The target is a bifunctional dihydroneopterin aldolase/dihydroneopterin triphosphate 2'-epimerase from an unclassified Candidatus Xiphinematobacter, possibly just one domain of it. The site consists of a strand, the loop leading into it and the start of a neighbouring helix.

Target sequence: MLEFPAEPQLSPFSVLEDDVIQIQGLSVCTRIGTTEEEHLFHQHLLLDLQIQPQSPFSAQKSTQPSVDYSALAQRIRSLCAVGQWRLMETLAAEISDTLLLEFPVKRLTLRIRKFVLPYAEFVAVQTTRER

Starting design, a 94-residue minibinder: SELEEIIEEIVEFVESAVEINKDRDFSSSIEFSKKKKDGGFFRITVSISKNGDTAKLKFTVEDEDGEDVDEYESTIEEMLENLEDYVRKALKKN

Predicted structure:
Amino acid sequence: MLEFPAEPQLSPFSVLEDDVIQIQGLSVCTRIGTTEEEHLFHQHLLLDLQIQPQSPFSAQKSTQPSVDYSALAQRIRSLCAVGQWRLMETLAAEISDTLLLEFPVKRLTLRIRKFVLPYAEFVAVQTTRER
Amino acid sequence: SELEEIIEEIVEFVESAVEINKDRDFSSSIEFSKKKKDGGFFRITVSISKNGDTAKLKFTVEDEDGEDVDEYESTIEEMLENLEDYVRKALKKN
Repeated sequence: MLEFPAEPQLSPFSVLEDDVIQIQGLSVCTRIGTTEEEHLFHQHLLLDLQIQPQSPFSAQKSTQPSVDYSALAQRIRSLCAVGQWRLMETLAAEISDTLLLEFPVKRLTLRIRKFVLPYAEFVAVQTTRER
Repeated sequence: SELEEIIEEIVEFVESAVEINKDRDFSSSIEFSKKKKDGGFFRITVSISKNGDTAKLKFTVEDEDGEDVDEYESTIEEMLENLEDYVRKALKKN
């Protein structure tokens, strides 16, 4: 059973046994917050993703990936660049819905870190979705 | 105050997670990473998981080594009733 690398993790889900694509530290800018002042500027967020493809790598043709992770990352950045959200939970849900709809993903864990609270180094929201 | 702001963020997270996911099973968490008074870091995490009609919440405080300092598991109502005490204790200890 594999855990996410590098950090002590308190993830409530078990690491999937096989093929996982990890994107760590994906930088996005978006308008997020509960006030109109917060929506005047884009805020910088860091996203971490663990993606289980619908098909294992061994079942795919050797020249074709199951999940185009470059296209996936670009889709997230585009979504964030044009949208506005009140809550991190809503952003996480919208990203998750979009990825599950447009990419061959069986299971997705998404973590969003926001760096604006004066009393914390960051606040993070994590969610796990399956098809 | 810091205490009040953390409580408000947690309550908002729990309420929004339940509403967003009212028609599906789900697992989500909110985490605050903070520096300890004596150096190092600790984390306050509230996680919620729903399977069918049953939702469970877990409040966890861990140090930088991943060792649990405090852990409480409850229903949503019980968590909200005791949240201030849990957060206050975590901030005082660390």

The binder's first strand pairs with the target's strand, which runs from Glu121 to Arg129. Its first helix reaches from the target's Tyr119 at one end to Leu87 and Glu89 at the other. All structures and outcomes here come from computer predictions, and none is measured. Each variant is compared with the baseline, the best design up to that point.

What happens with arginine in place of the binder's Lys35? The variant is predicted to bind better and becomes the baseline. Lysine only rests against the target's Glu121, while arginine forms a salt bridge with it, probably helped by its longer reach and broad charged tip. The gain comes even though the binder's Phe32 loses contact with the target's Leu117.

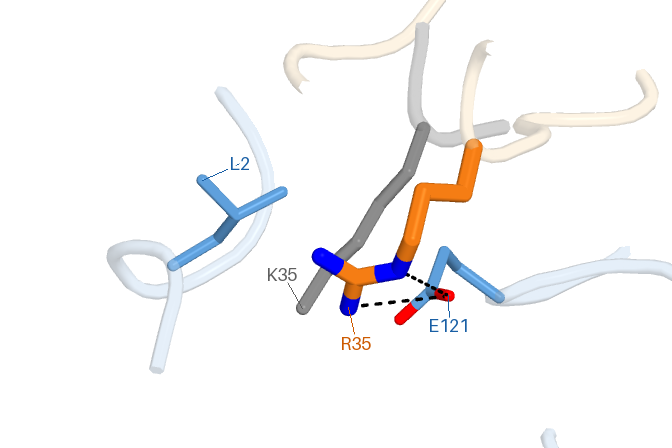
Arginine in place of Lys35 near the target's Leu2 and Glu121, with the old side chain gray, the new one orange and target residues blue. The close-ups each come from a single predicted structure, whose polar contacts are dashed; only those that persist from model to model count as bonds in the text.

How about glutamine in place of Glu9, on the binder's first helix? Predicted binding is about the same, and the baseline stays. Both side chains only graze the target's Tyr119, so the charge here seems to matter little.

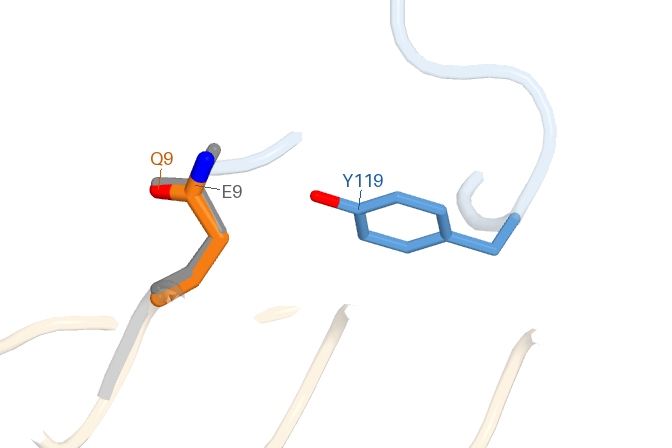
Glutamine in place of Glu9, with the target's Tyr119.

What does tyrosine in place of Phe41 do on the binder's second strand? It makes no real difference to predicted binding and is not kept. Phenylalanine brushes the target's Ala6, and tyrosine brushes Pro5 as well, but the added hydroxyl finds no hydrogen bond with the target.

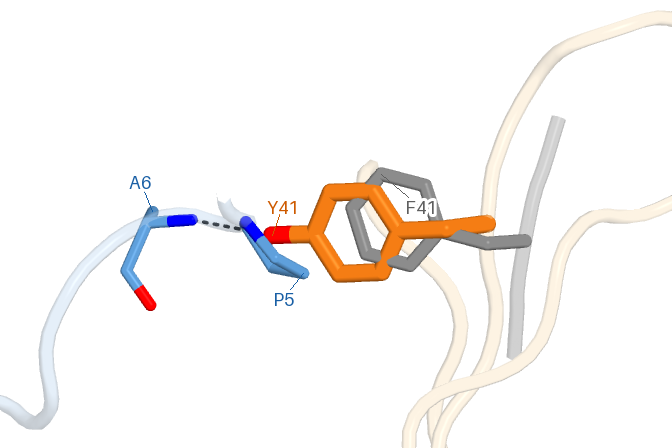
Tyrosine in place of Phe41, with the target's Pro5 and Ala6.

What comes of glutamine in place of the binder's Glu5, together with isoleucine in place of Lys34? This pair is predicted to bind better, and both changes join the baseline. Glu5 simply lies against the target's Tyr119, whereas glutamine also hydrogen bonds to it and reaches Leu117. Isoleucine gives up Lys34's hydrogen bond to the Tyr119 backbone and keeps only a faint touch on that loop.

Nearby, the binder's Glu31 meets the target's Phe122, Ser33 gains a hydrogen bond to Glu121, and Phe32 trades Tyr119 for Leu117. The glutamine's amide is a plausible contributor, but neither change is tested alone.

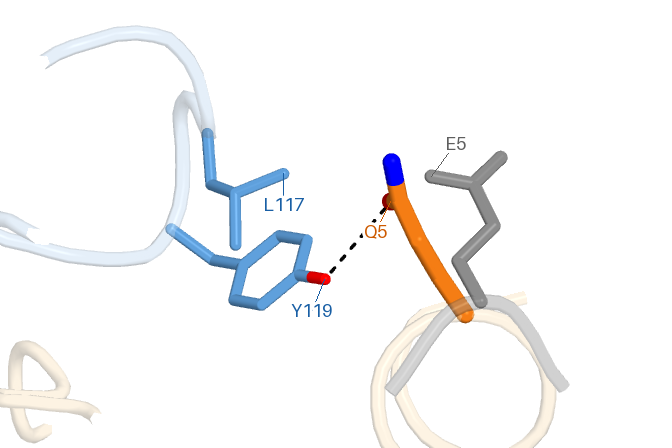
Glutamine in place of Glu5, with the target's Leu117 and Tyr119.

What about leucine in place of the binder's Ile6, along with arginine in place of Glu31? The variant is predicted to bind far worse and is dropped. Leucine sits against the target's Tyr119 as isoleucine does. Arginine keeps the backbone pairing with Ala124, but loses Glu31's salt bridge to the target's Arg111 and its contact with Phe122. Putting a positive charge beside another is the likelier cause, though the leucine may share the blame.

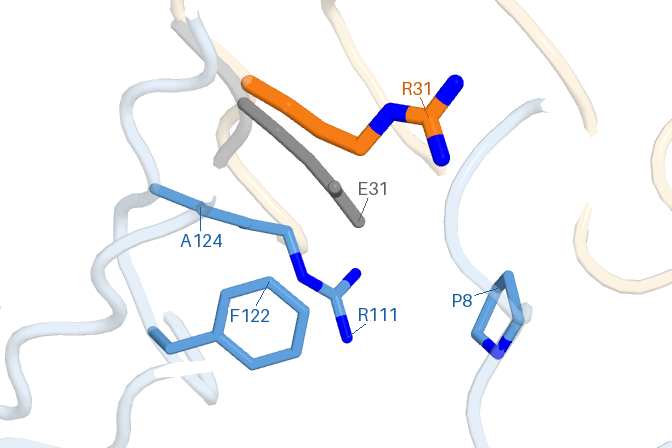
Arginine in place of Glu31, with the target's Pro8, Arg111, Phe122 and Ala124.

How does the binder fare with arginine in place of Ser16? It is predicted to bind worse, so serine stays. The small serine hydrogen bonds to the target's Glu89. Arginine might seem a natural partner for that acid, yet it only leans on Glu89 and Leu87, with no salt bridge. It may be too long to aim its charge from this spot on the helix.

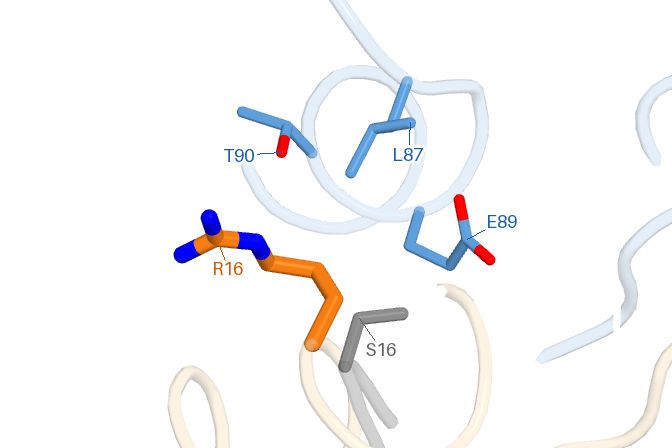
Arginine in place of Ser16, with the target's Leu87, Glu89 and Thr90.

What is the effect of threonine in place of Ser49, on the binder's second strand? Predicted binding hardly moves, and the baseline stands. Neither residue makes lasting contact with the target, so the extra methyl group has nothing there to act on.

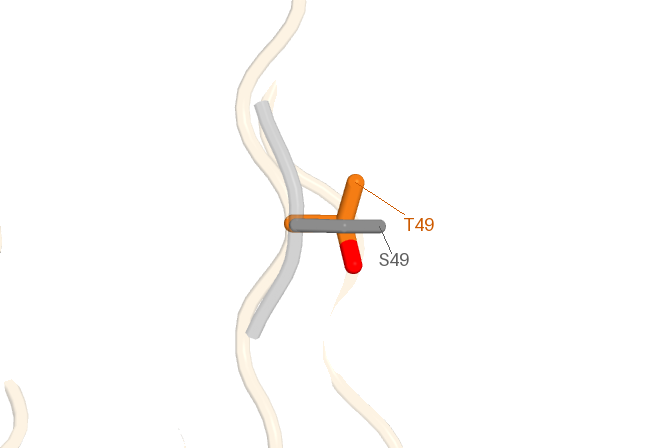
Threonine in place of Ser49, with no target residue near enough to draw.

What if the binder has tyrosine in place of Glu2 and leucine in place of Arg35? The combination is predicted to bind far worse, and neither change is kept. Tyrosine rests on the target's Tyr119, as glutamate does. In this baseline, Arg35 lies along Tyr119 and Ala120 and hydrogen bonds to the Ala120 backbone.

Leucine keeps the main-chain pairing with Tyr119, stays against the loop and touches Glu121, but its side chain cannot make that hydrogen bond. Losing the bond, and a positive charge near Glu121, could explain the drop, although the tyrosine's part is unknown.

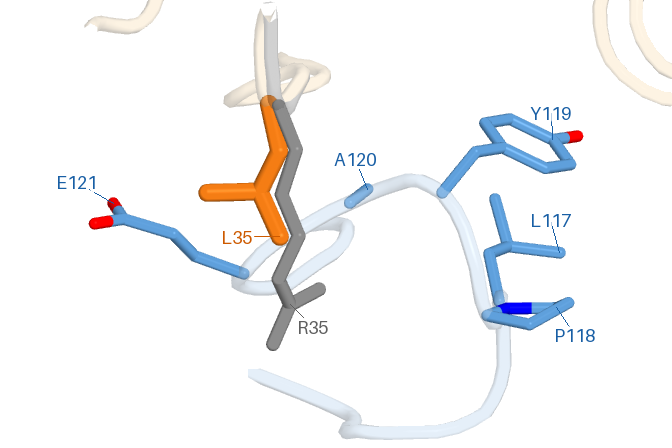
Leucine in place of Arg35, with the target's loop from Leu117 to Ala120 and the adjoining Glu121.

Where does glutamate in place of the binder's Lys92 lead? The prediction is essentially unchanged, so lysine remains. This position on the second helix stays clear of the target with either charge.

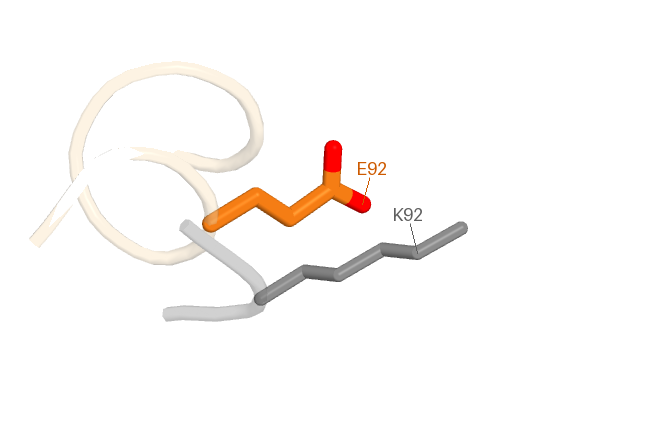
Glutamate in place of Lys92, with no target residue close enough to show.

What follows from aspartate in place of Ser27, early in the binder's first strand? The variant is predicted to bind about as well as the baseline and is set aside. Both residues hydrogen bond to the target's Thr127 and Thr128 through the backbone, which any similar side chain could presumably allow.

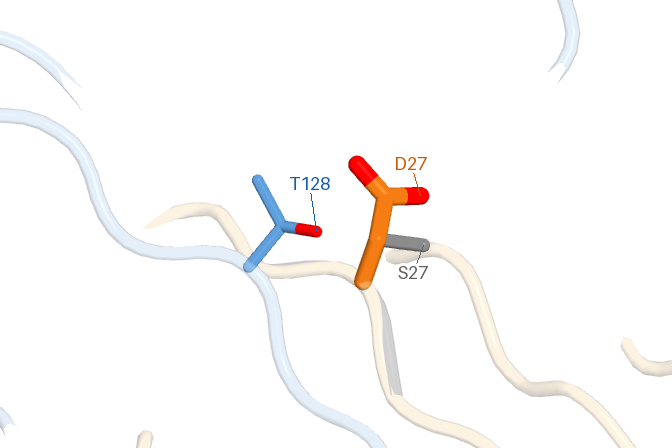
Aspartate in place of Ser27, with the target's Thr128.

How do isoleucine in place of the binder's Phe13 and leucine in place of Glu31 work together? Binding is predicted to be far worse, and the baseline holds. Isoleucine still meets the target's Glu89 and Val125, though with less bulk than the ring. Leucine keeps the Phe122 contact and the backbone pairing with Ala124, but cannot form a salt bridge with Arg111. Another salt bridge, from the binder's Glu12 to the target's Arg86, also goes.

Both variants that remove Glu31 thus fall sharply, which suggests that its negative charge matters. Each carries a second change, so this remains an inference.

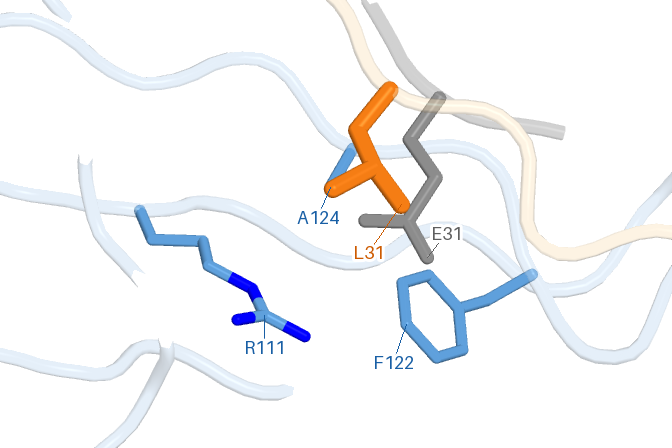
Leucine in place of Glu31, with the target's Arg111, Phe122 and Ala124.

What do valine in place of Ile30 and tyrosine in place of Ser33 do to the binder's pairing strand? Together they are predicted to bind worse, and both are discarded. Isoleucine spans the target's Val123 and Val125, while the shorter valine reaches only Val125. Tyrosine preserves the backbone pairing and lies against Glu121 and Phe122, but loses serine's side-chain hydrogen bond to Glu121.

The binder's Arg35 also shifts, regaining a salt bridge with Glu121 while easing away from Tyr119 and Ala120. Any of these losses could account for the result.

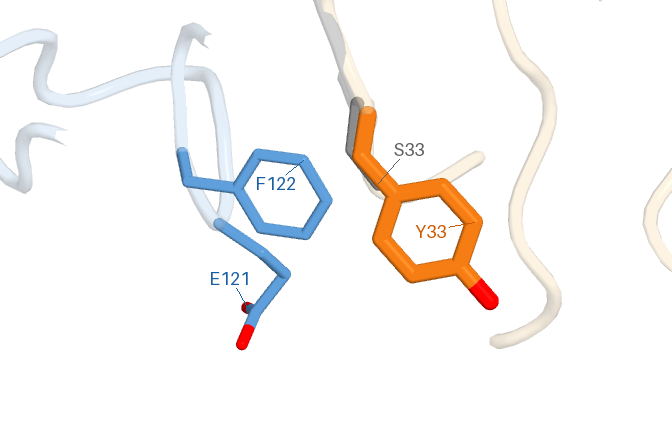
Tyrosine in place of Ser33, with the target's Glu121 and Phe122.

What happens with tryptophan in place of the binder's Ser28? This variant is predicted to bind better and takes over as the baseline. Serine touches the target's Thr127 and hydrogen bonds to the Gln126 backbone. Tryptophan gives up that bond, but stretches from Thr127 on the strand to Glu89 on the helix. Covering this extra surface apparently outweighs both the lost bond and the loss of backbone pairing between the binder's Ser27 and the target's Thr128.

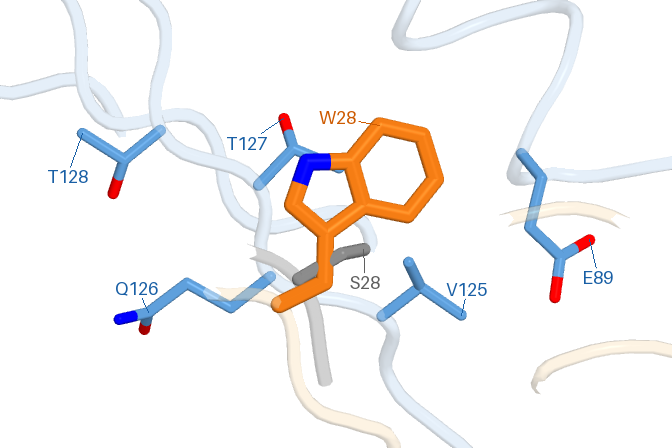
Tryptophan in place of Ser28, with the target's Glu89 and its strand from Val125 to Thr128.

And with valine in place of the binder's Gln5 and asparagine in place of Trp28? Predicted binding is worse, so glutamine and tryptophan stay. Valine cannot hydrogen bond to the target's Tyr119 and only skims it and Leu117. Asparagine hydrogen bonds to Thr127, and the Ser27 pairing with Thr128 returns, but the reach to Glu89 is gone.

The binder's Phe13 also loses the target's Val125, and Ile20 loses Ala93. This fits a preference for bulk at position 28, though the two changes cannot be separated.

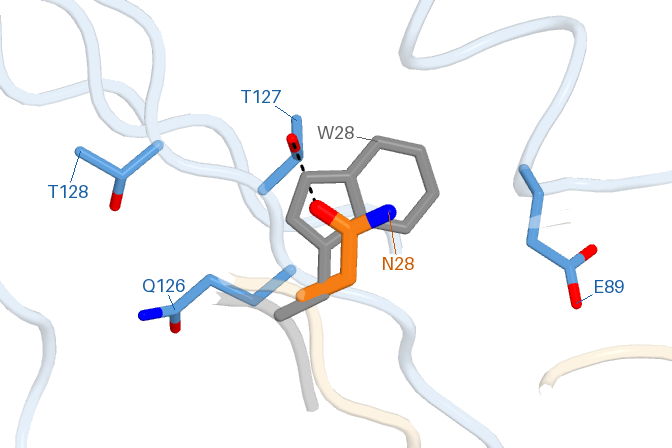
Asparagine in place of Trp28, with the target's Glu89, Gln126, Thr127 and Thr128.

How does aspartate in place of the binder's Glu2 compare? It comes out about level in predicted binding and is not adopted. The shorter acid still lies against the target's Tyr119, so glutamate's extra length appears unnecessary.

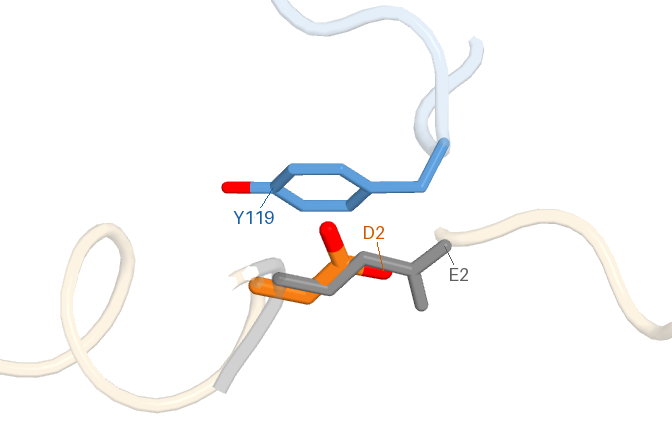
Aspartate in place of Glu2, with the target's Tyr119.

What does valine in place of Ile20 do on the binder's first helix? The design is predicted to bind worse, and isoleucine is retained. Isoleucine fits against the target's Glu89 and Ala93. Valine, one carbon smaller, loses Glu89 and scarcely reaches Ala93, probably leaving a gap between the two helices.

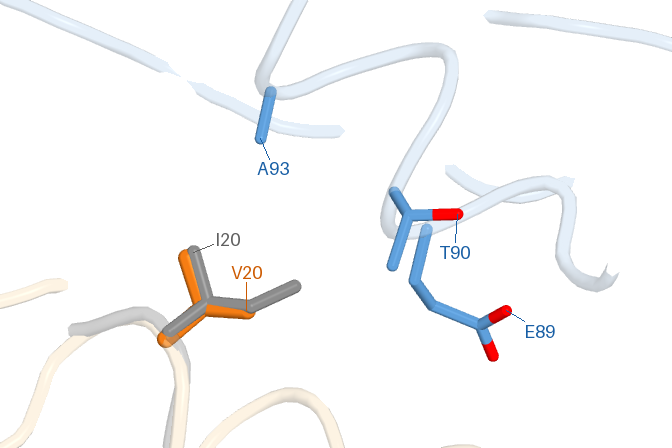
Valine in place of Ile20, with the target's Glu89, Thr90 and Ala93.

What about asparagine in place of the binder's Ser27? Predicted binding is much the same, leaving the baseline as it is. With Trp28 next door, serine only grazes the target's strand from Gln126 to Thr128, and asparagine likewise just brushes Gln126 and Thr128. As with aspartate, the side chain seems to have little to do.

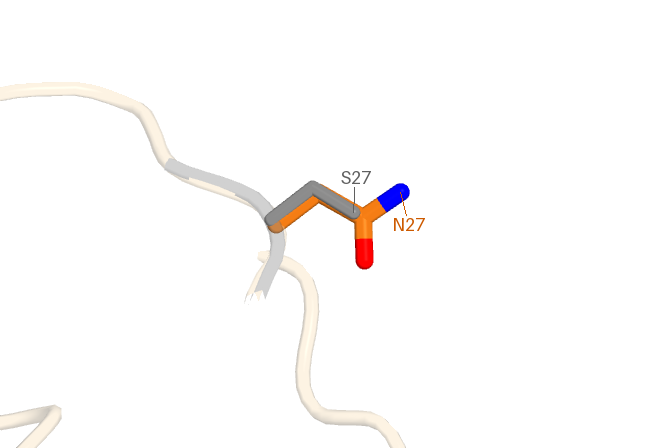
Asparagine in place of Ser27, with no target residue near enough to draw.

The best design overall has glutamine in place of Glu5, tryptophan in place of Ser28, isoleucine in place of Lys34 and arginine in place of Lys35. It is predicted to bind far better than the starting design, with a confidently modelled interface.

Final sequence: SELEQIIEEIVEFVESAVEINKDRDFSWSIEFSIRKKDGGFFRITVSISKNGDTAKLKFTVEDEDGEDVDEYESTIEEMLENLEDYVRKALKKN

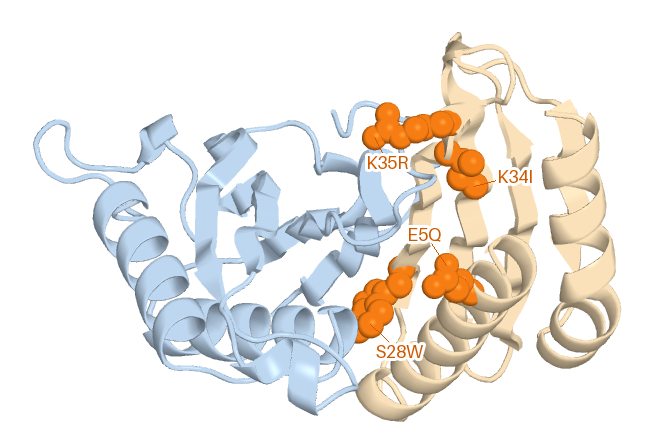
The final complex, with the target pale blue, the binder pale orange and the side chains that differ from the start as orange spheres.

For this target, the predictions favor a binder strand that pairs with the target's backbone through binder positions 29, 31, 33 and 35. Along that strand, the clearest preferences are tryptophan at 28, spanning the target's Thr127 and Glu89, and arginine at 35, beside Glu121 and the Tyr119 loop. Variants with paired changes also point to glutamate at 31 facing Arg111, isoleucine at 30 covering Val123 and Val125, and serine at 33 bonding to Glu121.

On the binder's helix, they favor isoleucine at 20 against the target's Glu89 and Ala93, and serine over arginine at 16. Glutamine at 5, hydrogen bonded to Tyr119, is favored more tentatively. Binder positions 2, 9, 27, 41, 49 and 92 tolerate the single changes tried there. The predictions argue against shortening hydrophobic side chains that just reach the target, removing the acid opposite Arg111, and swapping a hydrogen-bonding side chain for a larger one on the strength of opposite charge alone.